The target is the lysozyme inhibitor LprI N-terminal domain-containing protein from Pseudoalteromonas.

Target sequence: MTCKHTSTLAKQAVQTLNDAKAQHQHALCKDARNNAYQREADGLAFKYLATCAQYGEHHALSLQAKESWLGARKAVQSRYPKPDY

Starting minibinder: NKMSKKKKKSKKQIKKLKKLIKKAKKNVDKDNLKKIYKLLREIGYYAHSSAVKILMEAIEISEDDDDESMRRLVKKYLDFLEKQADKMEKED

Backbone model:
């Protein structure tokens, strides 16, 4: 067994552990975000869609509702940032 | 004759709309929503076409994030749209 072969196996083991950790951290982030979206943004999304149906998408109330919805989503994303790529 | 032709085309388009909705519920992506958007414009269902455009833009923003909540929201809207399409068929 050469040092090069042993180093390759060790690198593969480290990569496997890093991948599993990254997957777990991404799953935790996705769960936290999904819970927060349901609490803080989904109601705003329905309000936005309702204002578009009632007034049209270009109406000031519709644009304000859009900004509120996407702003709430962005706040959630900032609160629970994704792990490094 | 013009009205009869438009009513027949609209019924065919509503059936097509229901097919596209079922497909999009299975695979929520921008391309499937775009087909629904275009058909809603052709039917004259402009309020719903605007909502679908909004959802397309939202998916575009979140594509790199793998956002399950956004897909769930889209599916909820597509369920609502399917019920509206059913009502349109029955009102005839």
């Amino acid at each position: 067994m050469t040092c090069k072969h042993t180093s390759t196996l060790a690198k593969q083991a480290v990569q496997t552990l890093n991948d599993a950790k990254a997957q777990h951290q991404h799953a935790l982030c996705k769960d936290a975000r999904n819970n927060a979206y349901q609490r803080e943004a989904d109601g705003l999304a329905f309000k936005y869609l309702a204002t578009c149906a009632q007034y049209g998408e270009h109406h000031a109330l519709s644009l304000q509702a859009k900004e509120s919805w996407l702003g709430a989503r962005k706040a959630v994303q900032s609160r629970y940032p994704k792990p490094d790529y | 004759n013009k009205m009869s032709k438009k009513k027949k085309k609209s019924k065919k388009q509503i059936k097509k709309l229901k097919k596209l909705i079922k497909k999009a519920k299975k695979n929520v992506d921008k391309d499937n929503l775009k087909k629904i958007y275009k058909l809603l414009r052709e039917i004259g269902y402009y309020a719903h076409s605007s909502a679908v455009k909004i959802l397309m833009e939202a998916i575009e923003i979140s594509e790199d994030d793998d956002d399950e909540s956004m897909r769930r929201l889209v599916k909820k809207y597509l369920d609502f749209l399917e019920k509206q399409a059913d009502k349109m068929e029955k009102e005839d």

All structures and binding outcomes here are predictions from modeled complexes, not measurements.

## Step 1: Position 65

Asp65→Val makes a binder loop residue hydrophobic. The starting design, the current lead, has no reliably modeled placement on the target, so Asp65 has no assignable partners. Predicted binding is weaker, and the replacement is dropped. The variant is equally hard to place, leaving the cause unknown.

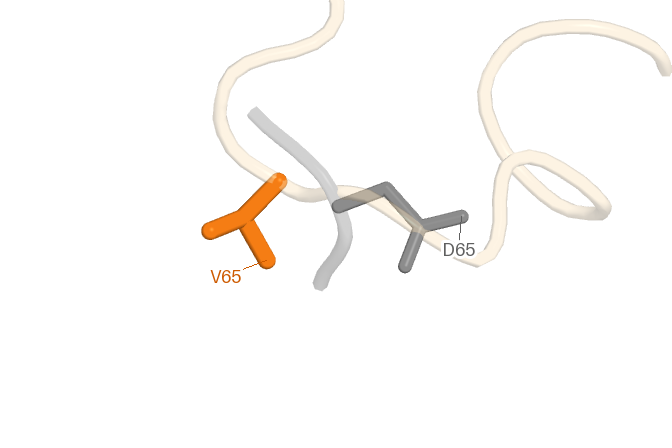
Binder Asp65→Val, with the old binder overlaid on the new pose, the old side chain gray and the new orange; no target residue, otherwise blue, is near enough to draw. Each close-up shows one of several predicted models, with close polar atoms joined by dashes; the text goes by what most predictions agree on, which may be fewer bonds.

## Step 2: Positions 53 and 58

Lys53→Leu and Ala58→Val add hydrophobic surface to binder helix 3, whose contacts are undefined. The pair comes out behind in the prediction and is discarded. No dependable complex emerges to explain why.

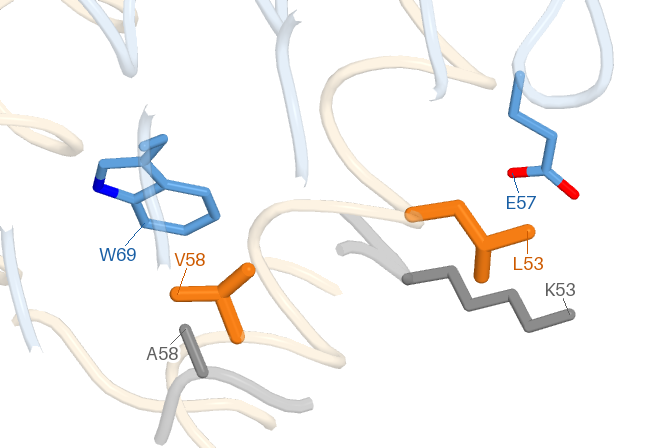
Binder Lys53→Leu and Ala58→Val, with target Glu57 and Trp69.

## Step 3: Positions 3 and 70

Met3→Pro alters the binder's N-terminal loop and Met70→Ile its helix 4; neither methionine has known partners. Predicted affinity is higher, and this becomes the current lead. Ile70 rests against target Arg73, while Pro3 makes no lasting contact. Compact, branched isoleucine may suit the arginine's aliphatic stem, though the two replacements cannot be separated.

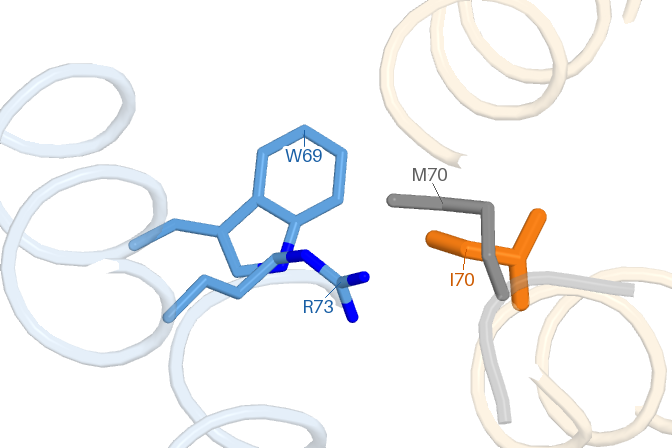
Binder Met70→Ile, with target Trp69 and Arg73.

## Step 4: Position 70

Ile70→Trp enlarges the side chain lying against target Arg73. The variant is expected to be a weaker binder, so isoleucine stays. The binder's placement becomes uncertain again, perhaps because the rigid indole does not fit here.

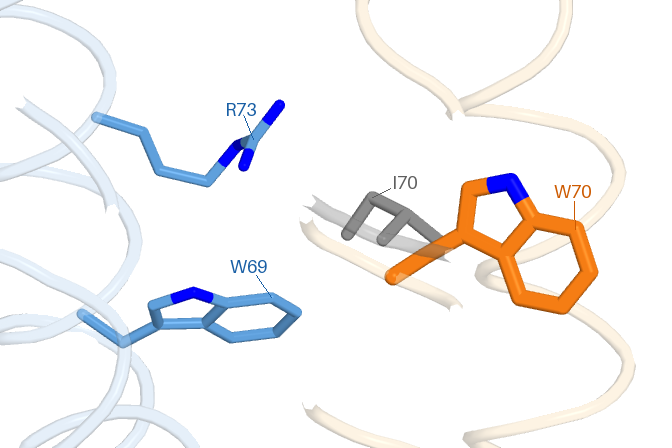
Binder Ile70→Trp, with target Trp69 and Arg73.

## Step 5: Position 66

Asp66→Asn neutralizes a loop residue that lies against target Lys30 and hydrogen-bonds through backbone to target Asn34. Predicted binding is essentially unchanged, and the current lead stands. Asn66 only grazes Lys30, and binder Asp64 loses its salt bridge to target Lys82. New polar contacts from binder Lys53 and Ser69 may compensate.

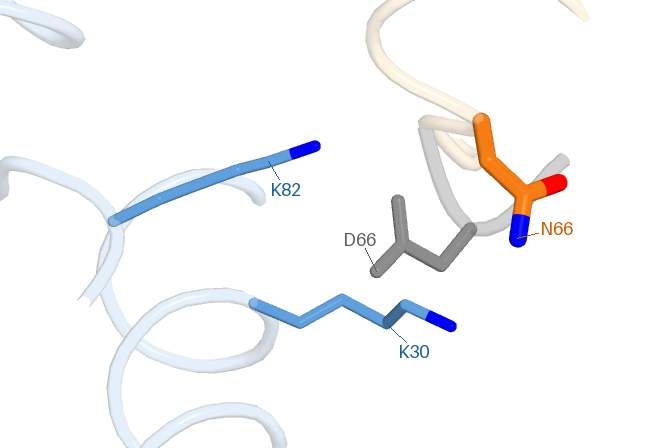
Binder Asp66→Asn, with target Lys30 and Lys82.

## Step 6: Position 51

Ala51→Ser adds a hydroxyl to a helix 3 residue that just brushes target Leu49. It comes out ahead in the prediction and is kept. Ser51 sits more fully against Leu49, binder Ile54 reaches target Glu57, and binder Asp66 trades target Lys30 for Arg33 and Tyr37. The benefit may lie in this subtle reseating, since the hydroxyl has no evident bonding partner.

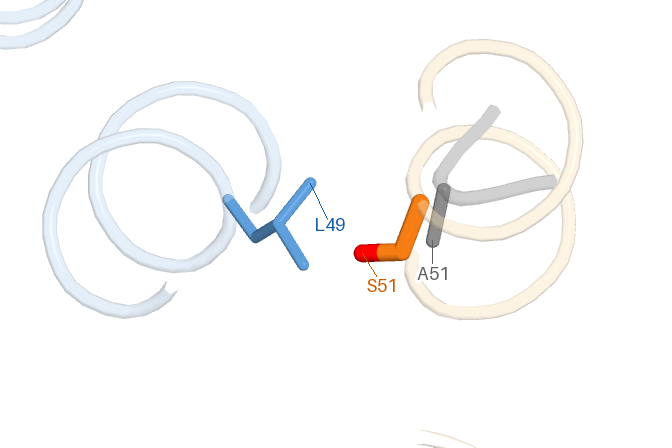
Binder Ala51→Ser, with target Leu49.

## Step 7: Positions 50, 62, 68 and 92

Ser50→Thr in helix 3 accompanies the loop replacements Ser62→His, Glu68→Asp and Asp92→Asn. Of the old residues, only Glu68 reaches the target, skimming Asn34. Predicted binding is stronger, and all four are carried forward. Thr50 lightly touches target Cys52, and His62 grazes target Leu70 and Arg73; Asp68 and Asn92 hold no contact. New salt bridges, from binder Lys53 to target Glu57 and binder Asp67 to target Arg33, may account for the gain, but no single replacement can claim it.

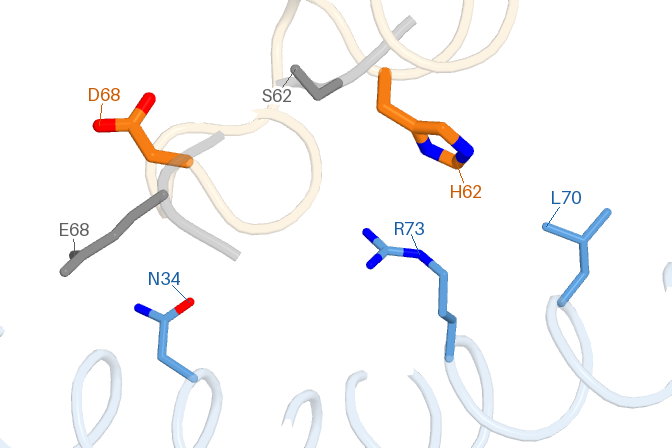
Binder Ser62→His and Glu68→Asp, with target Asn34, Leu70 and Arg73.

## Step 8: Positions 51, 64, 67 and 72

Ser51→Thr, Asp64→Ser, Asp67→Thr and Arg72→His are combined. Ser51 rests on target Leu49, Asp64 brushes target Lys82, and Asp67 meets target Lys30 and pairs with Arg33. Binder Arg72 engages target Asn34 and Gln38 and forms a salt bridge with Asp42. Predicted affinity is far lower, and the set is rejected. The complex is no longer well defined, plausibly because complementary charges are removed together.

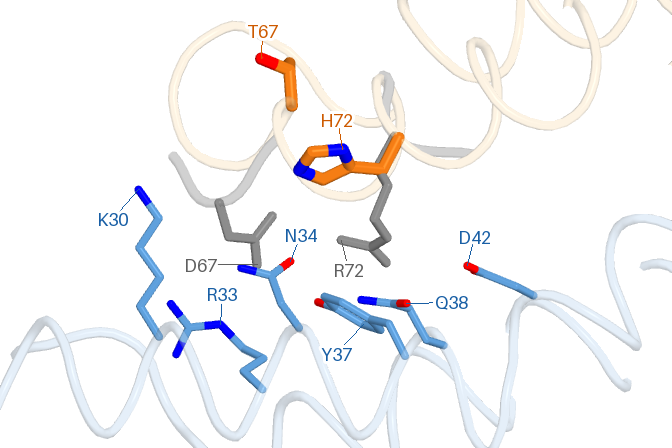
Binder Asp67→Thr and Arg72→His overlaid on the earlier pose, with target Lys30, Arg33, Asn34, Tyr37, Gln38 and Asp42.

## Step 9: Position 64

Asp64→Ser now appears alone, at the loop residue skimming target Lys82. Predicted affinity holds level, and aspartate is retained. Ser64 has no regular partner, suggesting that this contact is dispensable and that the previous loss requires other replacements in that set.

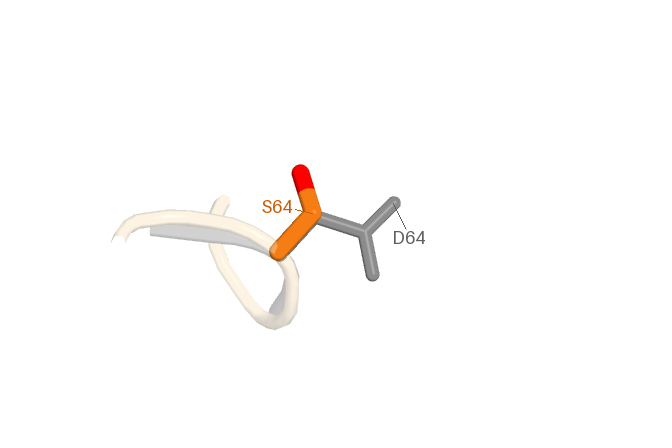
Binder Asp64→Ser, with no target residue near enough to draw.

## Step 10: Position 57

Glu57→Lys reverses a helix 3 charge close to the target's identically numbered Glu57. The prediction scarcely moves, and the current lead remains. Lys57 does turn the like-charge pairing into a salt bridge, but such bridges may yield little if water screens them.

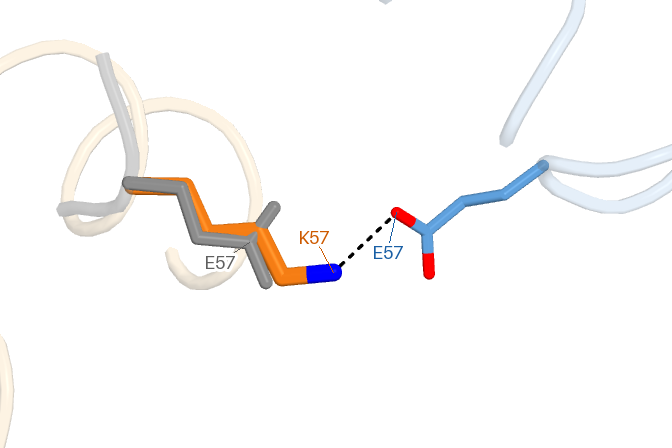
Binder Glu57→Lys, with target Glu57.

## Step 11: Position 51

Ser51→Phe puts an aromatic ring where serine meets target Leu49. Predicted binding is weaker, so serine stays. Phe51 covers target Ala45, Tyr48 and Leu49, but binder Ile54 leaves target Leu49 and Cys52, and binder Lys53 loses its salt bridge. The ring seems to make its contacts at its neighbors' expense.

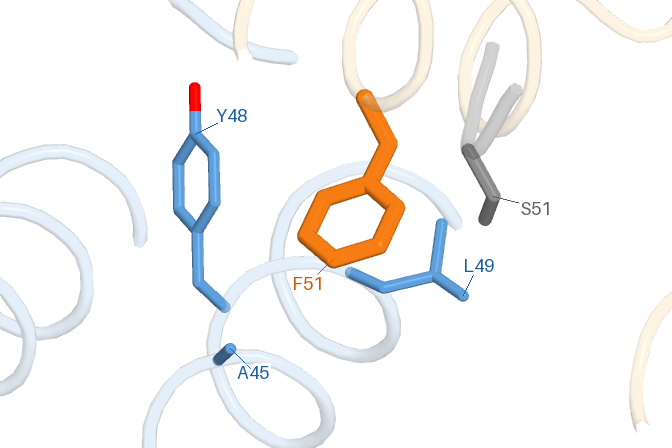
Binder Ser51→Phe, with target Ala45, Tyr48 and Leu49.

## Step 12: Positions 42, 54, 55 and 61

Glu42→Lys in helix 2 joins Ile54→Val, Leu55→Ala and Ile61→Asp in helix 3. Ile54 lies against target Tyr48, Leu49, Cys52 and Glu57, and Leu55 against Leu49; the others have no persistent partners. Predicted affinity is about the same, and none is adopted. Val54 keeps all but Glu57, Ala55 only brushes Leu49, and the new charges stay unengaged. Fresh contacts from binder Ala47 and Thr50 may offset the trimming.

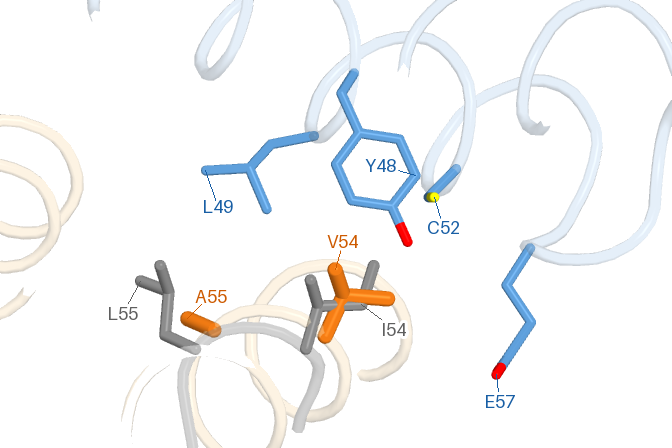
Binder Ile54→Val and Leu55→Ala, with target Tyr48, Leu49, Cys52 and Glu57.

## Step 13: Position 66

Asp66→Tyr changes a loop residue whose contact is now a backbone hydrogen bond with target Lys30. This variant is expected to be a stronger binder and becomes the current lead. Tyr66 hydrogen-bonds to target His26 and nestles against His26, Lys30, Arg33 and Lys82. A broad ring with a polar tip probably suits these long basic side chains better than short aspartate or asparagine does.

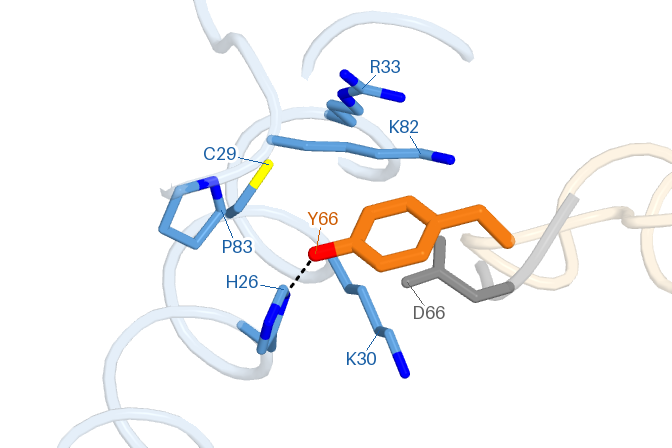
Binder Asp66→Tyr, with target His26, Cys29, Lys30, Arg33, Lys82 and Pro83.

## Step 14: Positions 54, 58, 69 and 77

Ile54→Gln, Ala58→Ser, Ser69→Lys and Tyr77→Glu span helices 3 and 4. Ile54 occupies the target patch around Leu49, and Ala58 grazes target Trp69. Ser69 meets target Tyr37 and hydrogen-bonds to Arg73, while Tyr77 covers target Phe46 and Leu49. The variant comes out far behind in the prediction and is dropped. It cannot be placed reliably; polar groups facing hydrophobic surface, or lysine beside Arg73, could be responsible.

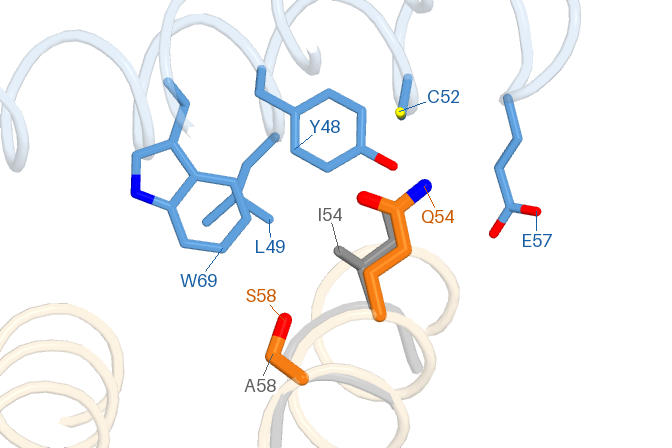
Binder Ile54→Gln and Ala58→Ser overlaid on the earlier pose, with target Tyr48, Leu49, Cys52, Glu57 and Trp69.

## Step 15: Positions 58 and 66

Ala58→Met lengthens the residue brushing target Trp69, and Tyr66→Asp removes the ring beside target His26, Lys30, Arg33 and Lys82. Predicted affinity is lower, and neither is kept. Met58 reaches target Tyr48 and Trp69, while Asp66 has only a salt bridge to Arg33. Given step 13, losing tyrosine is the likely cause; methionine's own effect is unresolved.

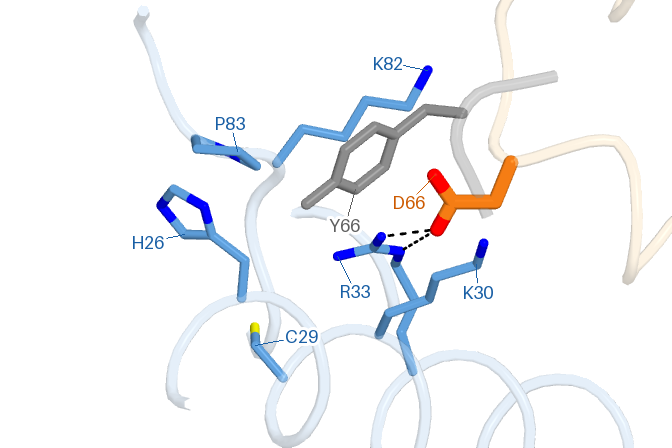
Binder Tyr66→Asp, with target His26, Cys29, Lys30, Arg33, Lys82 and Pro83.

## Step 16: Position 54

Ile54→Val alone shortens the side chain against target Tyr48, Leu49, Cys52 and Glu57. Predicted binding is comparable, and isoleucine remains. Valine keeps the same partners, so either branched hydrophobic residue apparently serves.

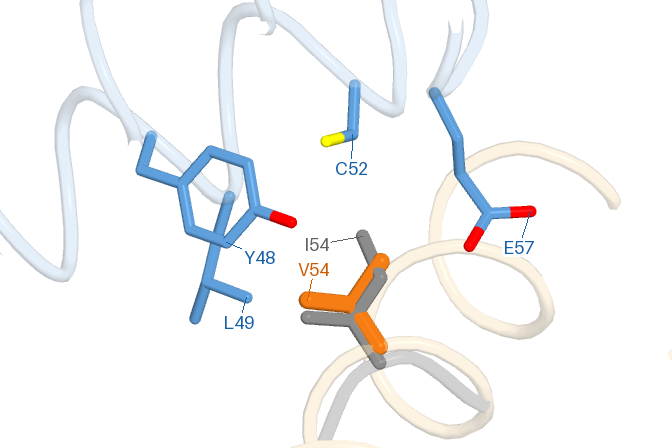
Binder Ile54→Val, with target Tyr48, Leu49, Cys52 and Glu57.

## Step 17: Positions 58, 62, 70 and 73

Ala58→Tyr, His62→Met, Ile70→Val and Leu73→Asp come together. Ala58 and His62 skim target Trp69 and Leu70, respectively. Ile70 rests on target Trp69 and Arg73, and Leu73 on target Asp42, Ala45, Phe46 and Trp69. The variant is expected to be a much weaker binder and is discarded. No credible arrangement survives. Placing a carboxylate among hydrophobic residues and beside Asp42 is a likely cost, though it is not isolated.

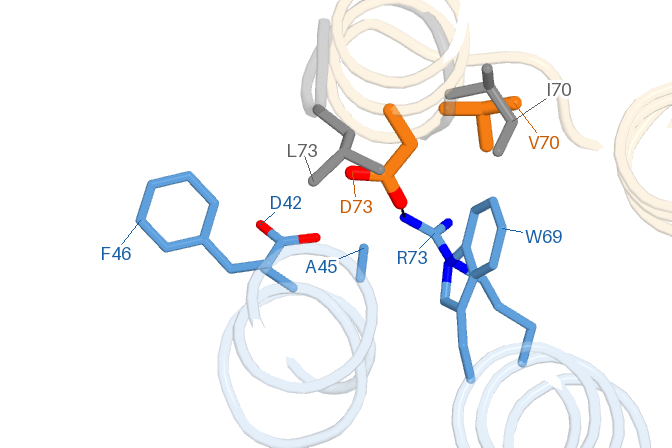
Binder Leu73→Asp and Ile70→Val, with target Asp42, Ala45, Phe46, Trp69 and Arg73.

## Step 18: Position 29

Asp29→Ser alters a binder loop residue with no lasting target contact. It ties in the prediction, leaving the current lead in place. Serine is likewise unengaged, which probably explains the indifference.

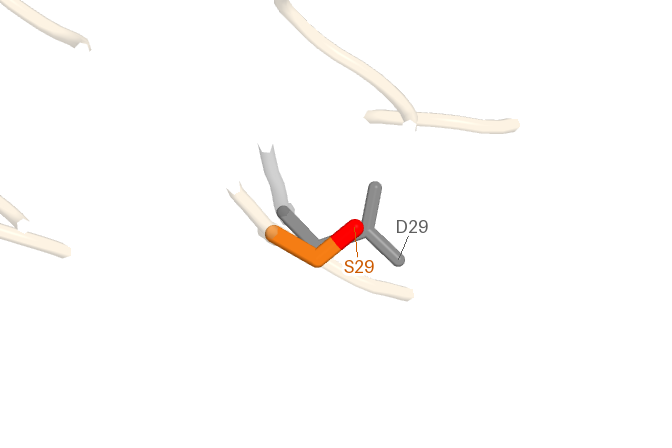
Binder Asp29→Ser, with no target residue near enough to draw.

## Step 19: Positions 53 and 55

Lys53→Asn and Leu55→Met change the helix 3 residues that pair with target Glu57 and rest on target Leu49, respectively. Predicted binding is much weaker, and both are rejected. The binder shifts: Asn53 finds no partner, Met55 only grazes target Trp69, and binder Tyr66 loses its hydrogen bond to target His26. Since step 12 tolerates alanine at 55, the lost salt bridge is a suspect, but methionine could also disturb the fit.

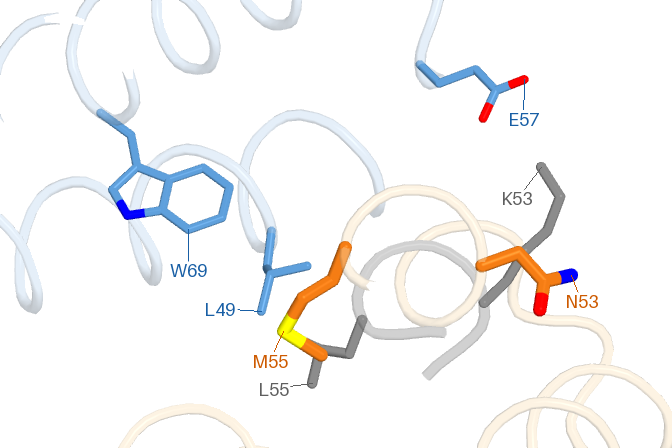
Binder Lys53→Asn and Leu55→Met, with target Leu49, Glu57 and Trp69.

## What the target favors

The best design comes from step 13 and carries the replacements of steps 3, 6, 7 and 13. Its interface is confidently modeled, and its predicted binding is far stronger than the start's.

Final sequence: NKPSKKKKKSKKQIKKLKKLIKKAKKNVDKDNLKKIYKLLREIGYYAHSTSVKILMEAIEIHEDDYDDSIRRLVKKYLDFLEKQADKMEKEN

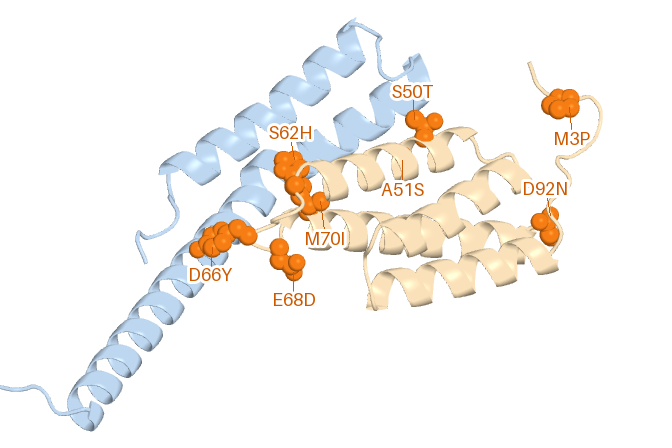
The final complex, with the target pale blue, the binder pale orange and side chains differing from the start as orange spheres.

The predictions favor hydrophobic cover from binder helices 3 and 4 over target Phe46, Tyr48, Leu49 and Trp69. This comes from isoleucine or valine at 54, Leu55, Ile70, Leu73 and Tyr77, with a small serine at 51. In the binder's loop, they favor tyrosine at 66, against target His26 and its basic neighbors.

Polar contacts complete the modeled interface: binder Lys53 with target Glu57, binder Asp67 with target Arg33, binder Ser69 with target Arg73, binder Arg72 with target Asn34, and binder Lys76 with target Asp42. None of these binder residues is replaced alone, so their individual worth is uncertain. Binder positions 29, 57 and 64 appear tolerant.

The predictions disfavor large aromatics at 51 and 70 and, on the evidence of combined replacements, polar or charged residues at 54, 73 and 77 or removal of the charges at 53, 67 and 72.